# Mutating a nanobody against a cytochrome c-552/DMSO reductase-like domain

The target was a protein from Pseudomonadota containing a cytochrome c-552/DMSO reductase-like haem-binding domain.

Target sequence: MDSRRVKNVSSYLSPVADVWKGVDAVQVRMTPTPLGMQPTEYIRQSWHDKPYGKVDSLSVGSVHDGKTLALKISWKGVSPDGVDFPDALAVAMPIGEPPPLALMGMPDKPIHILRWTANSSSLSSILSKGIGLSDDGPSIVAAAEAVKQDGSWHLVLTRQLGVGKNIAPLMVGKSTGVGFAVWYGANEERAGIKAFSVDWINLALGA

Its site combined loops, helical segments and a little strand. The binder was a 112-residue nanobody, numbered here sequentially rather than by an antibody scheme.

Starting binder: EVQLVESGGGLVQAGGSLRLSCVASGIILRIYSTAWYRQPPGNERDWVATILGDFTFYADSVKGRFTVSRDNAKNTLYLQMNSLEPEDTATYYCWDNKRQIWGQGTLVTVSS

Folding the sequences together gives this model.
């Protein structure tokens, strides 16, 4: 997946901005997280006969301006208003050498996650070193704007470029891995009960 | 309380095989992410392999030579190491994700 260099990401902040029509998107296959990966017997018992990971595909496009990365992410699966659990999406990036994405990091190979939820005006920055081993992530300039359209979410997630302690590095002319997770709130999906992209997807920041 | 005890280390010639064991008490290995790490002399711990439910993951340097497995009845994690190389010389540790605990380690020495 290529993040094409544009003059200003400020023109791309809205998910409905016409400039996105000029950005090629990739289709990302989403798969339910395996039930055996859930951290407790209670979760496994609660879900053994209940399907989850309802979202099966994302459409993802990307641009950057040398200072800010923008991802436009679209998927079907808008929950009704008033559900107990919000719809949510997370973007994961490796900080150093990438661990297997399904492990959610390892003690020596942490991952940096930005998570959007439909009931919040802000992104969560998360540092993960394993399943159930998440801490507050580093402070970083990042934002999200989302709209509902025709039963689909359209989300633009932005993050500053750069490097730092516990921050996934983003640099012009370099590549990184990206991973995705999505929760369908109407199905009470939360924590490890989600859909995810299985493997790291290459993201190249064009010069 | 919660313990991980490794065994099966020793001296082996290059090209040989060893099987390491990690016996757990106080936790159920079938349910949680459990891993093998190794620490070469004078170096940091390196990830070797992880088992999570029925899924297995391997570091590139051991893929195709090492196999991680679990015996649920014995609550024991195994690492089968084949085609051993001198670079595999290290203290091997079992690690449990849920409790964030390490075993005491077992030394593997691969002679040329």
């Amino acid at each position: 997946m290529d993040s094409r260099r544009v003059k200003n990401v400020s023109s791309y902040l809205s998910p409905v901005a016409d400039v996105w029509k000029g950005v090629d998107a990739v289709q990302v296959r989403m798969t339910p997280t395996p039930l055996g990966m859930q951290p407790t017997e209670y979760i496994r018992q609660s879900w053994h006969d209940k399907p989850y990971g309802k979202v099966d595909s994302l459409s993802v496009g990307s641009v950057h301006d040398g200072k800010t990365l923008a991802l436009k992410i679209s998927w079907k699966g808008v929950s009704p208003d008033g559900v107990d659990f919000p719809d949510a999406l997370a973007v994961a990036m490796p900080i150093g050498e990438p661990p297997p994405l399904a492990l959610m990091g390892m003690p020596d190979k942490p991952i940096h996650i930005l998570r959007w939820t439909a009931n919040s005006s802000s992104l969560s920055s998360i540092l993960s070193k394993g399943i159930g081993l998440s801490d507050d992530g580093p402070s970083i300039v990042a934002a999200a704007e989302a709209v509902k359209q025709d039963g689909s979410w359209h989300l633009v997630l932005t993050r500053q470029l750069g490097v730092g302690k516990n921050i996934a590095p983003l640099m012009v002319g370099k590549s990184t891995g990206v991973g995705f997770a999505v929760w369908y709130g109407a199905n009470e999906e939360r924590a490890g009960i989600k859909a995810f992209s299985v493997d790291w997807i290459n993201l190249a920041l064009g010069a | 309380e919660v313990q991980l005890v490794e065994s099966g280390g020793g001296l082996v010639q290059a090209g040989g095989s060893l099987r390491l064991s990690c016996v757990a008490s106080g936790i159920i290995l079938r349910i949680y992410s459990t891993a093998w790490y190794r620490q070469p002399p004078g170096n940091e711990r390196d990830w070797v392999a992880t088992i999570l439910g029925d899924f297995t993951f391997y570091a590139d340097s051991v893929k195709g030579r090492f196999t991680v497995s679990r015996d649920n009845a014995k609550n024991t994690l195994y690492l089968q190491m084949n085609s051993l190389e001198p670079e595999d010389t290290a203290t091997y540790y079992c690690w449990d994700n849920k409790r964030q605990i390490w075993g005491q380690g077992t030394l593997v020495t691969v002679s040329s």

On the target, a stretch from P34 to R44 adjoined a largely nonpolar patch from P100 to P107, with I131 and L133 nearby. All structures and binding outcomes here were computed, not measured. Each design was compared with its parent, the best design up to that point.

## I31D and D54L

With I31D in CDR1 and D54L in CDR2, the binder was expected to bind more tightly, and this design became the parent. I31 had only grazed target P39, whereas D31 formed a salt bridge with target R44. Position 54, previously without a steady contact, gained a main-chain hydrogen bond with target G36. Binder Y32 also hydrogen-bonded to the P39 backbone, while binder R30 lost its salt bridge to target E41. Neither mutation could be credited alone.

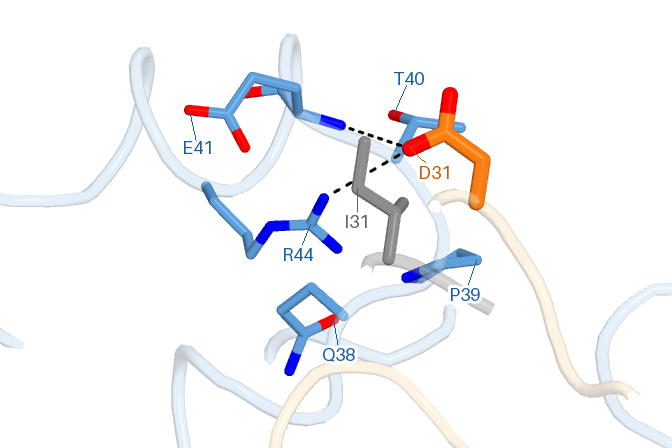
I31D beside target Q38, P39, T40, E41 and R44, with the old side chain gray, the new one orange and target residues blue. Dashes in these pictures mark polar contacts in a single prediction; the text goes by what most predictions agree on, which may be fewer bonds.

## N97V and Q100I

The binder bearing N97V and Q100I, both in CDR3, greatly underperformed the parent in the prediction. Both original residues had rested on target L133, and N97 had hydrogen-bonded to the backbone of target I131. Valine cannot make that bond, a possible cause, but the variant gave no reliable complex to inspect.

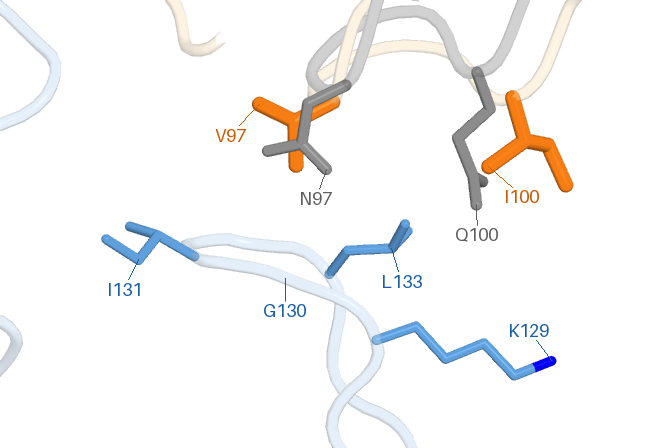
N97V and Q100I near target K129, G130, I131 and L133.

## T50V and F57W

Predicted engagement faded sharply with the CDR2 mutations T50V and F57W. T50 had touched target L103, and F57 had lain against P100, A102 and L103. The larger indole may have crowded that patch, or the threonine hydroxyl may have mattered; the binder could not be placed with confidence.

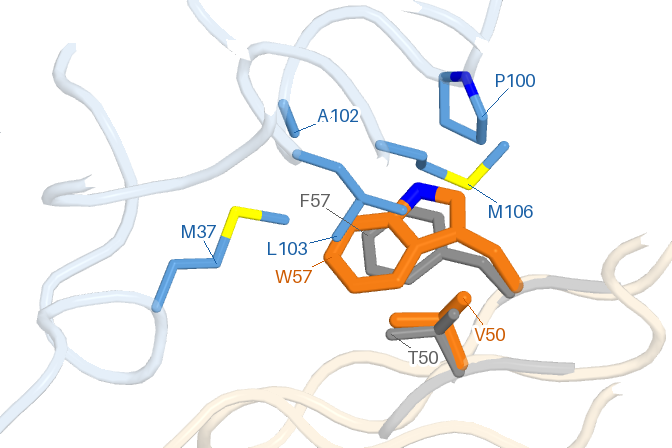
T50V and F57W, laid onto the parent's pose, with target M37, P100, A102, L103 and M106.

## L54M

The L54M variant was predicted to associate less readily than the parent. L54 had bonded to target G36 through its backbone, which methionine shares, so that contact did not explain the decline. The variant's placement was also uncertain.

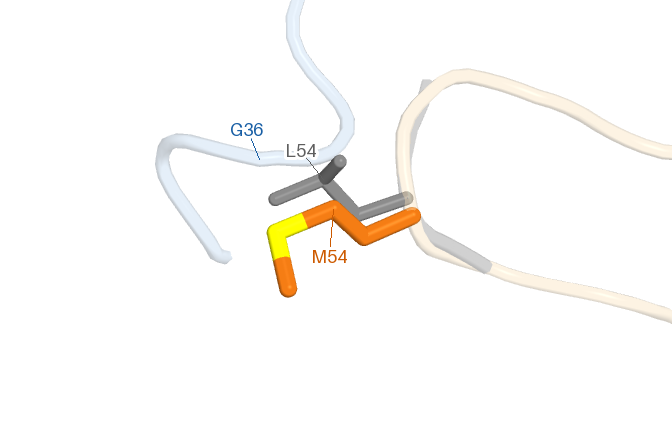
L54M, laid onto the parent's pose, beside target G36.

## N97Q

With N97Q, the binder was expected to bind much more tightly, and the mutation was carried forward. Q97 kept asparagine's hydrogen bond to the target I131 backbone and its contact with L133, and added packing against G130. The extra methylene probably let the amide reach its partner while covering more surface.

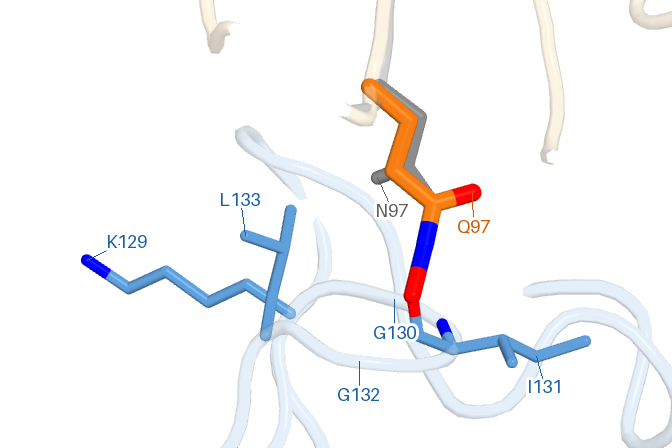
N97Q alongside target K129, G130, I131, G132 and L133.

## L52Y and F55N

The CDR2 pair L52Y and F55N fell far short of the parent in predicted binding. L52 had nestled among target M37, L103 and I131, while F55 had covered P34, G36 and M37. No dependable binding geometry emerged. A bulkier residue at 52 or a small polar one at 55 could each have spoiled this hydrophobic fit.

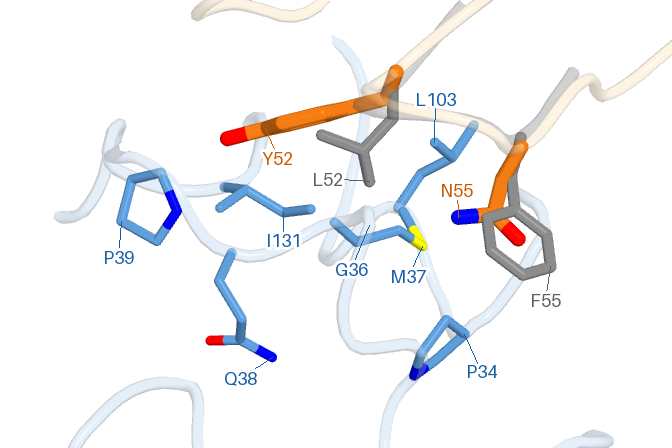
L52Y and F55N with target P34, G36, M37, Q38, P39, L103 and I131.

## S33I

Predicted engagement remained about steady with S33I in CDR1, and the parent was retained. Serine had made no consistent contact, whereas isoleucine bridged target P39 and I131. However, binder Y32 lost its packing and backbone hydrogen bond with P39, and D31 left target T40. The gains and losses apparently cancelled.

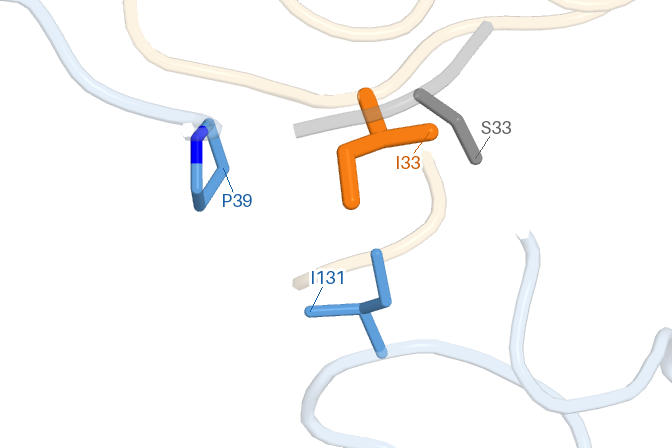
S33I with target P39 and I131.

## D31Y

The D31Y variant was predicted to associate far less readily. D31 had packed against target T40, hydrogen-bonded to the E41 backbone and paired with R44. Tyrosine merely leaned on R44, and neighbouring binder Y32 lost its hydrogen bond to P39. A small carboxylate seemed to suit this polar edge better than a ring.

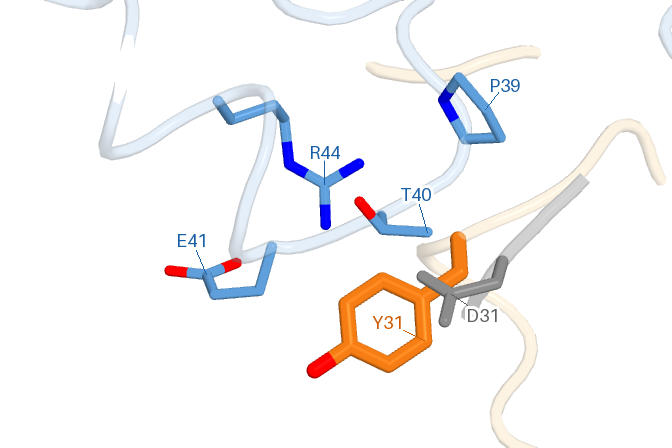
D31Y near target P39, T40, E41 and R44.

## F57Y

With F57Y, the binder was expected to bind less tightly. The ring still met target P100 and L103 but no longer A102. The added hydroxyl probably sat poorly against this nonpolar surface.

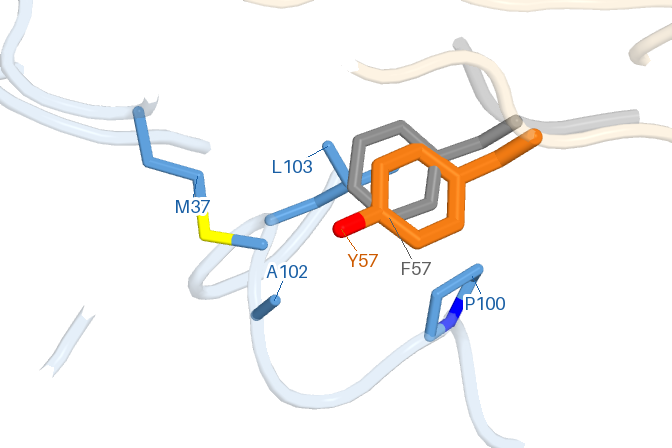
F57Y against target M37, P100, A102 and L103.

## R30S and Y32H

The binder bearing R30S and Y32H in CDR1 underperformed the parent in the prediction. R30 had stood near the like charge of target R44, and S30 replaced that with a backbone hydrogen bond. But H32 only brushed target P39, giving up tyrosine's backbone bond there and its packing on P39 and T40. That loss may have outweighed the relief of repulsion.

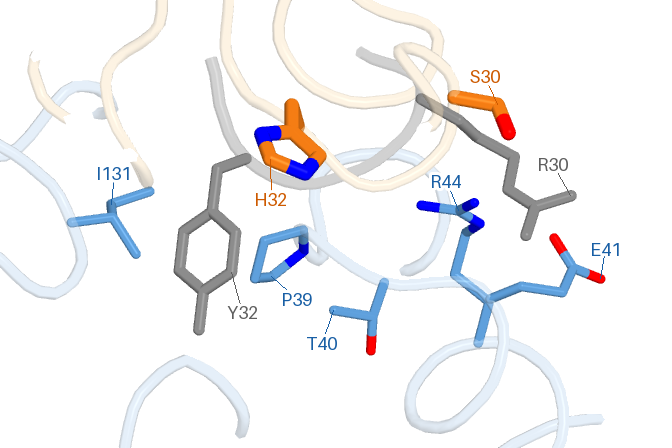
R30S and Y32H with target P39, T40, E41, R44 and I131.

## G53P and F55I

Predicted engagement dropped steeply with G53P and F55I in CDR2. G53 had skimmed target G36, Q38 and R44, and proline now pressed on R44. I55 kept P34 but lost phenylalanine's coverage of G36 and M37. Binder D31 and Y32 also lost hydrogen bonds to the target backbone, suggesting that the disturbance spread to CDR1.

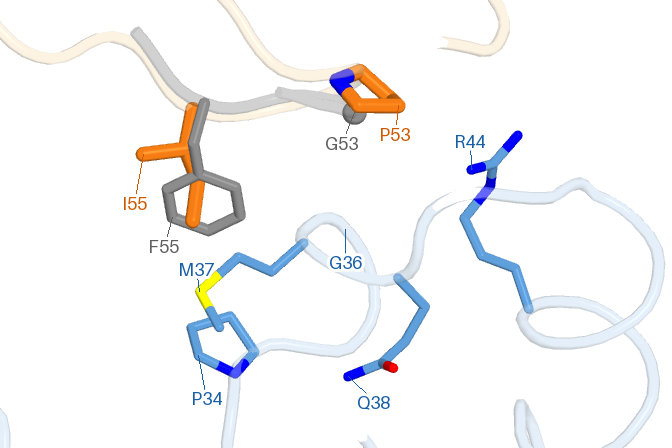
G53P and F55I near target P34, G36, M37, Q38 and R44.

## Y32H and S33I

The variant combining Y32H and S33I was predicted to associate more readily, and it became the parent. H32 again made only glancing contact with target P39, but I33 packed against P39 and I131, and binder L52 now reached P39 too. The gain came despite losing the salt bridge from binder D31 to target R44 and a hydrogen bond from framework Y37 to target D108.

Since S33I alone had been neutral, histidine helped in this setting. Perhaps tyrosine and isoleucine competed for P39, and the smaller ring made room.

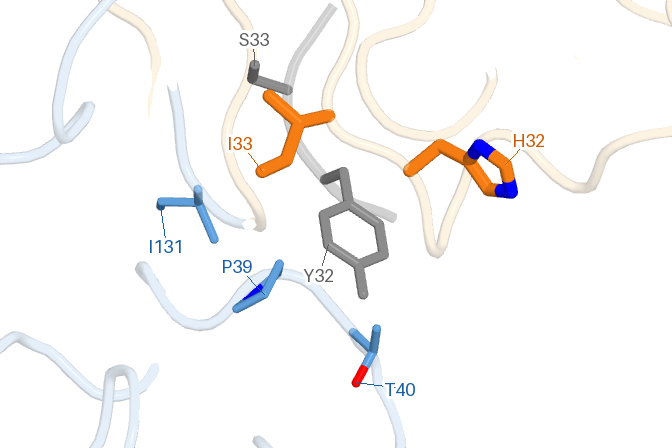
Y32H and S33I beside target P39, T40 and I131.

## T50L and Q97L

With T50L and Q97L, the binder was expected to bind far less tightly. It adopted a different pose: position 50 moved from target L103 to P34 and M37, and position 97 left G130, I131 and L133 for T31, P34 and F196. Losing the amide's hydrogen bond or adding bulk at 50 could each have unseated it.

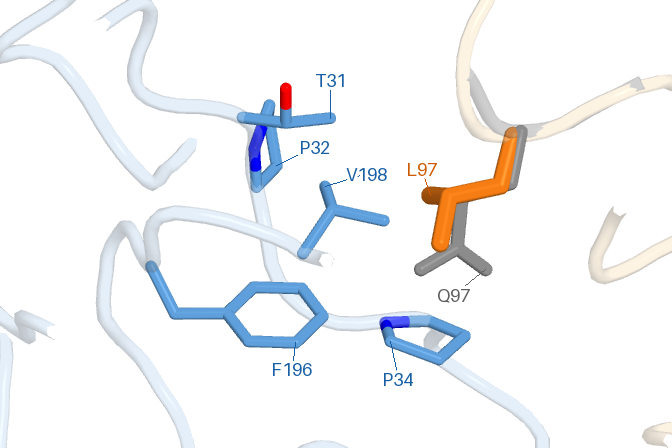
Q97L, with the parent laid onto the new pose, near target T31, P32, P34, F196 and V198.

## R30Y and D31F

The binder bearing R30Y and D31F did far worse than the parent in predicted binding. R30 had been peripheral, and Y30 found no stable partner. F31 hardly met the target, forfeiting aspartate's contact with T40 and hydrogen bond to E41. Binder I33 and L52 also came off target P39. This echoed D31Y, although position 30 may have contributed.

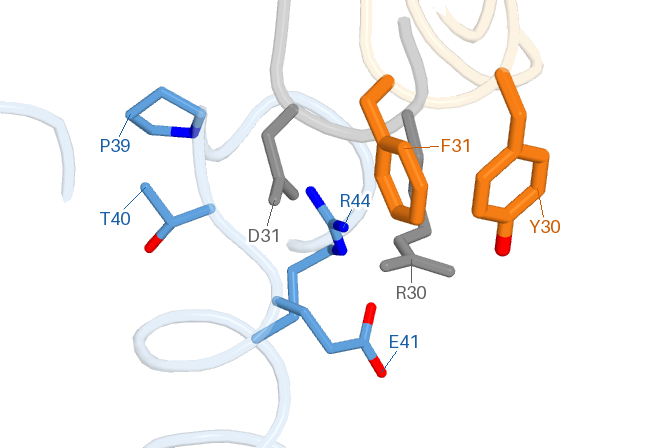
R30Y and D31F with target P39, T40, E41 and R44.

## G53D

Predicted engagement faded strongly with G53D. Where glycine had lightly approached the target, aspartate packed against G36. Binder D31 regained its salt bridge to target R44 but lost T40 and its backbone bond to E41, ending up near E41's like charge. I33 also left target P39. As with proline, a side chain at 53 seemed to dislodge CDR1.

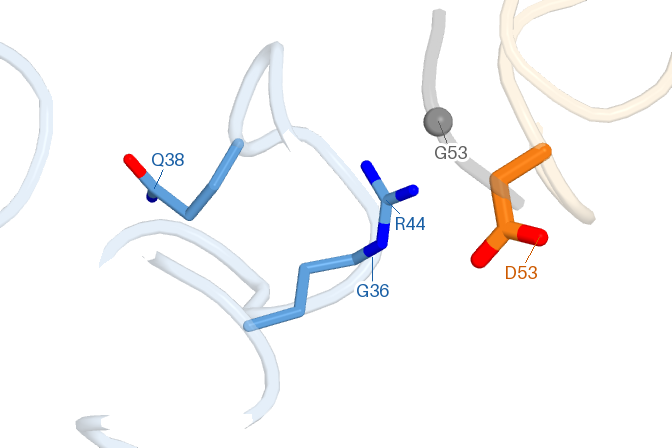
G53D near target G36, Q38 and R44.

## I33P and Q97K

The variant with I33P and Q97K was predicted to associate much less readily. It replaced the isoleucine spanning target P39 and I131 and the glutamine bonded to the I131 backbone. Proline may have strained CDR1, or lysine's charge may have fitted poorly, but no trustworthy complex was obtained to check.

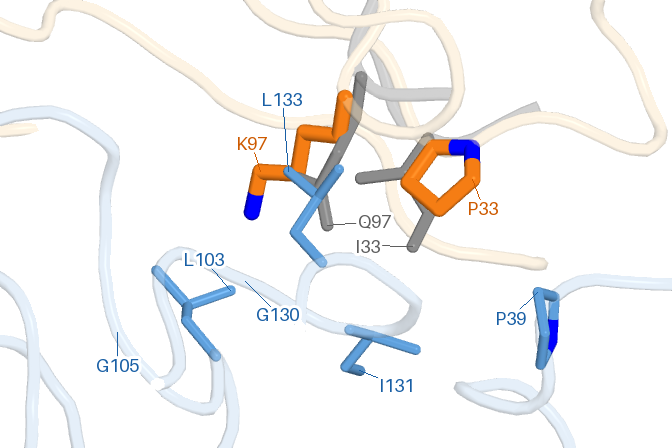
I33P and Q97K with target P39, L103, G105, G130, I131 and L133.

## The best design

The best design carried I31D, Y32H, S33I, D54L and N97Q. Its interface was modelled with confidence, and its predicted binding was far better than the starting nanobody's.

Final binder: EVQLVESGGGLVQAGGSLRLSCVASGIILRDHITAWYRQPPGNERDWVATILGLFTFYADSVKGRFTVSRDNAKNTLYLQMNSLEPEDTATYYCWDQKRQIWGQGTLVTVSS

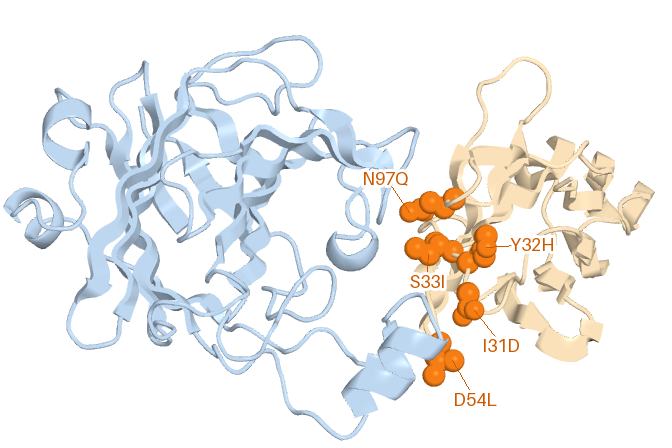
The final complex, with the target pale blue, the binder pale orange and side chains that differ from the start as orange spheres.

## What this target wants

The predictions favored a close hydrophobic fit, with binder L52, F55 and F57 around target M37 and T50 against L103. Phenylalanine was preferred to tyrosine at 57, and leucine to methionine at 54. Binder W47 on target P100 and M106, and W95 on P107 and L133, completed the surface but were never varied.

Around that core, they favored side chains able to bond to the target backbone: glutamine at binder 97 for I131, the clearest single gain, and aspartate at 31 for E41. The salt bridge to target R44 appeared dispensable. Isoleucine at binder 33, spanning target P39 and I131, helped when paired with histidine at 32.

The predictions argued against aromatics at binder 31 and against replacing G53. Designs that removed the amide at 97 or altered T50, L52 or F55 also fared badly, though each carried a second mutation that may have been responsible.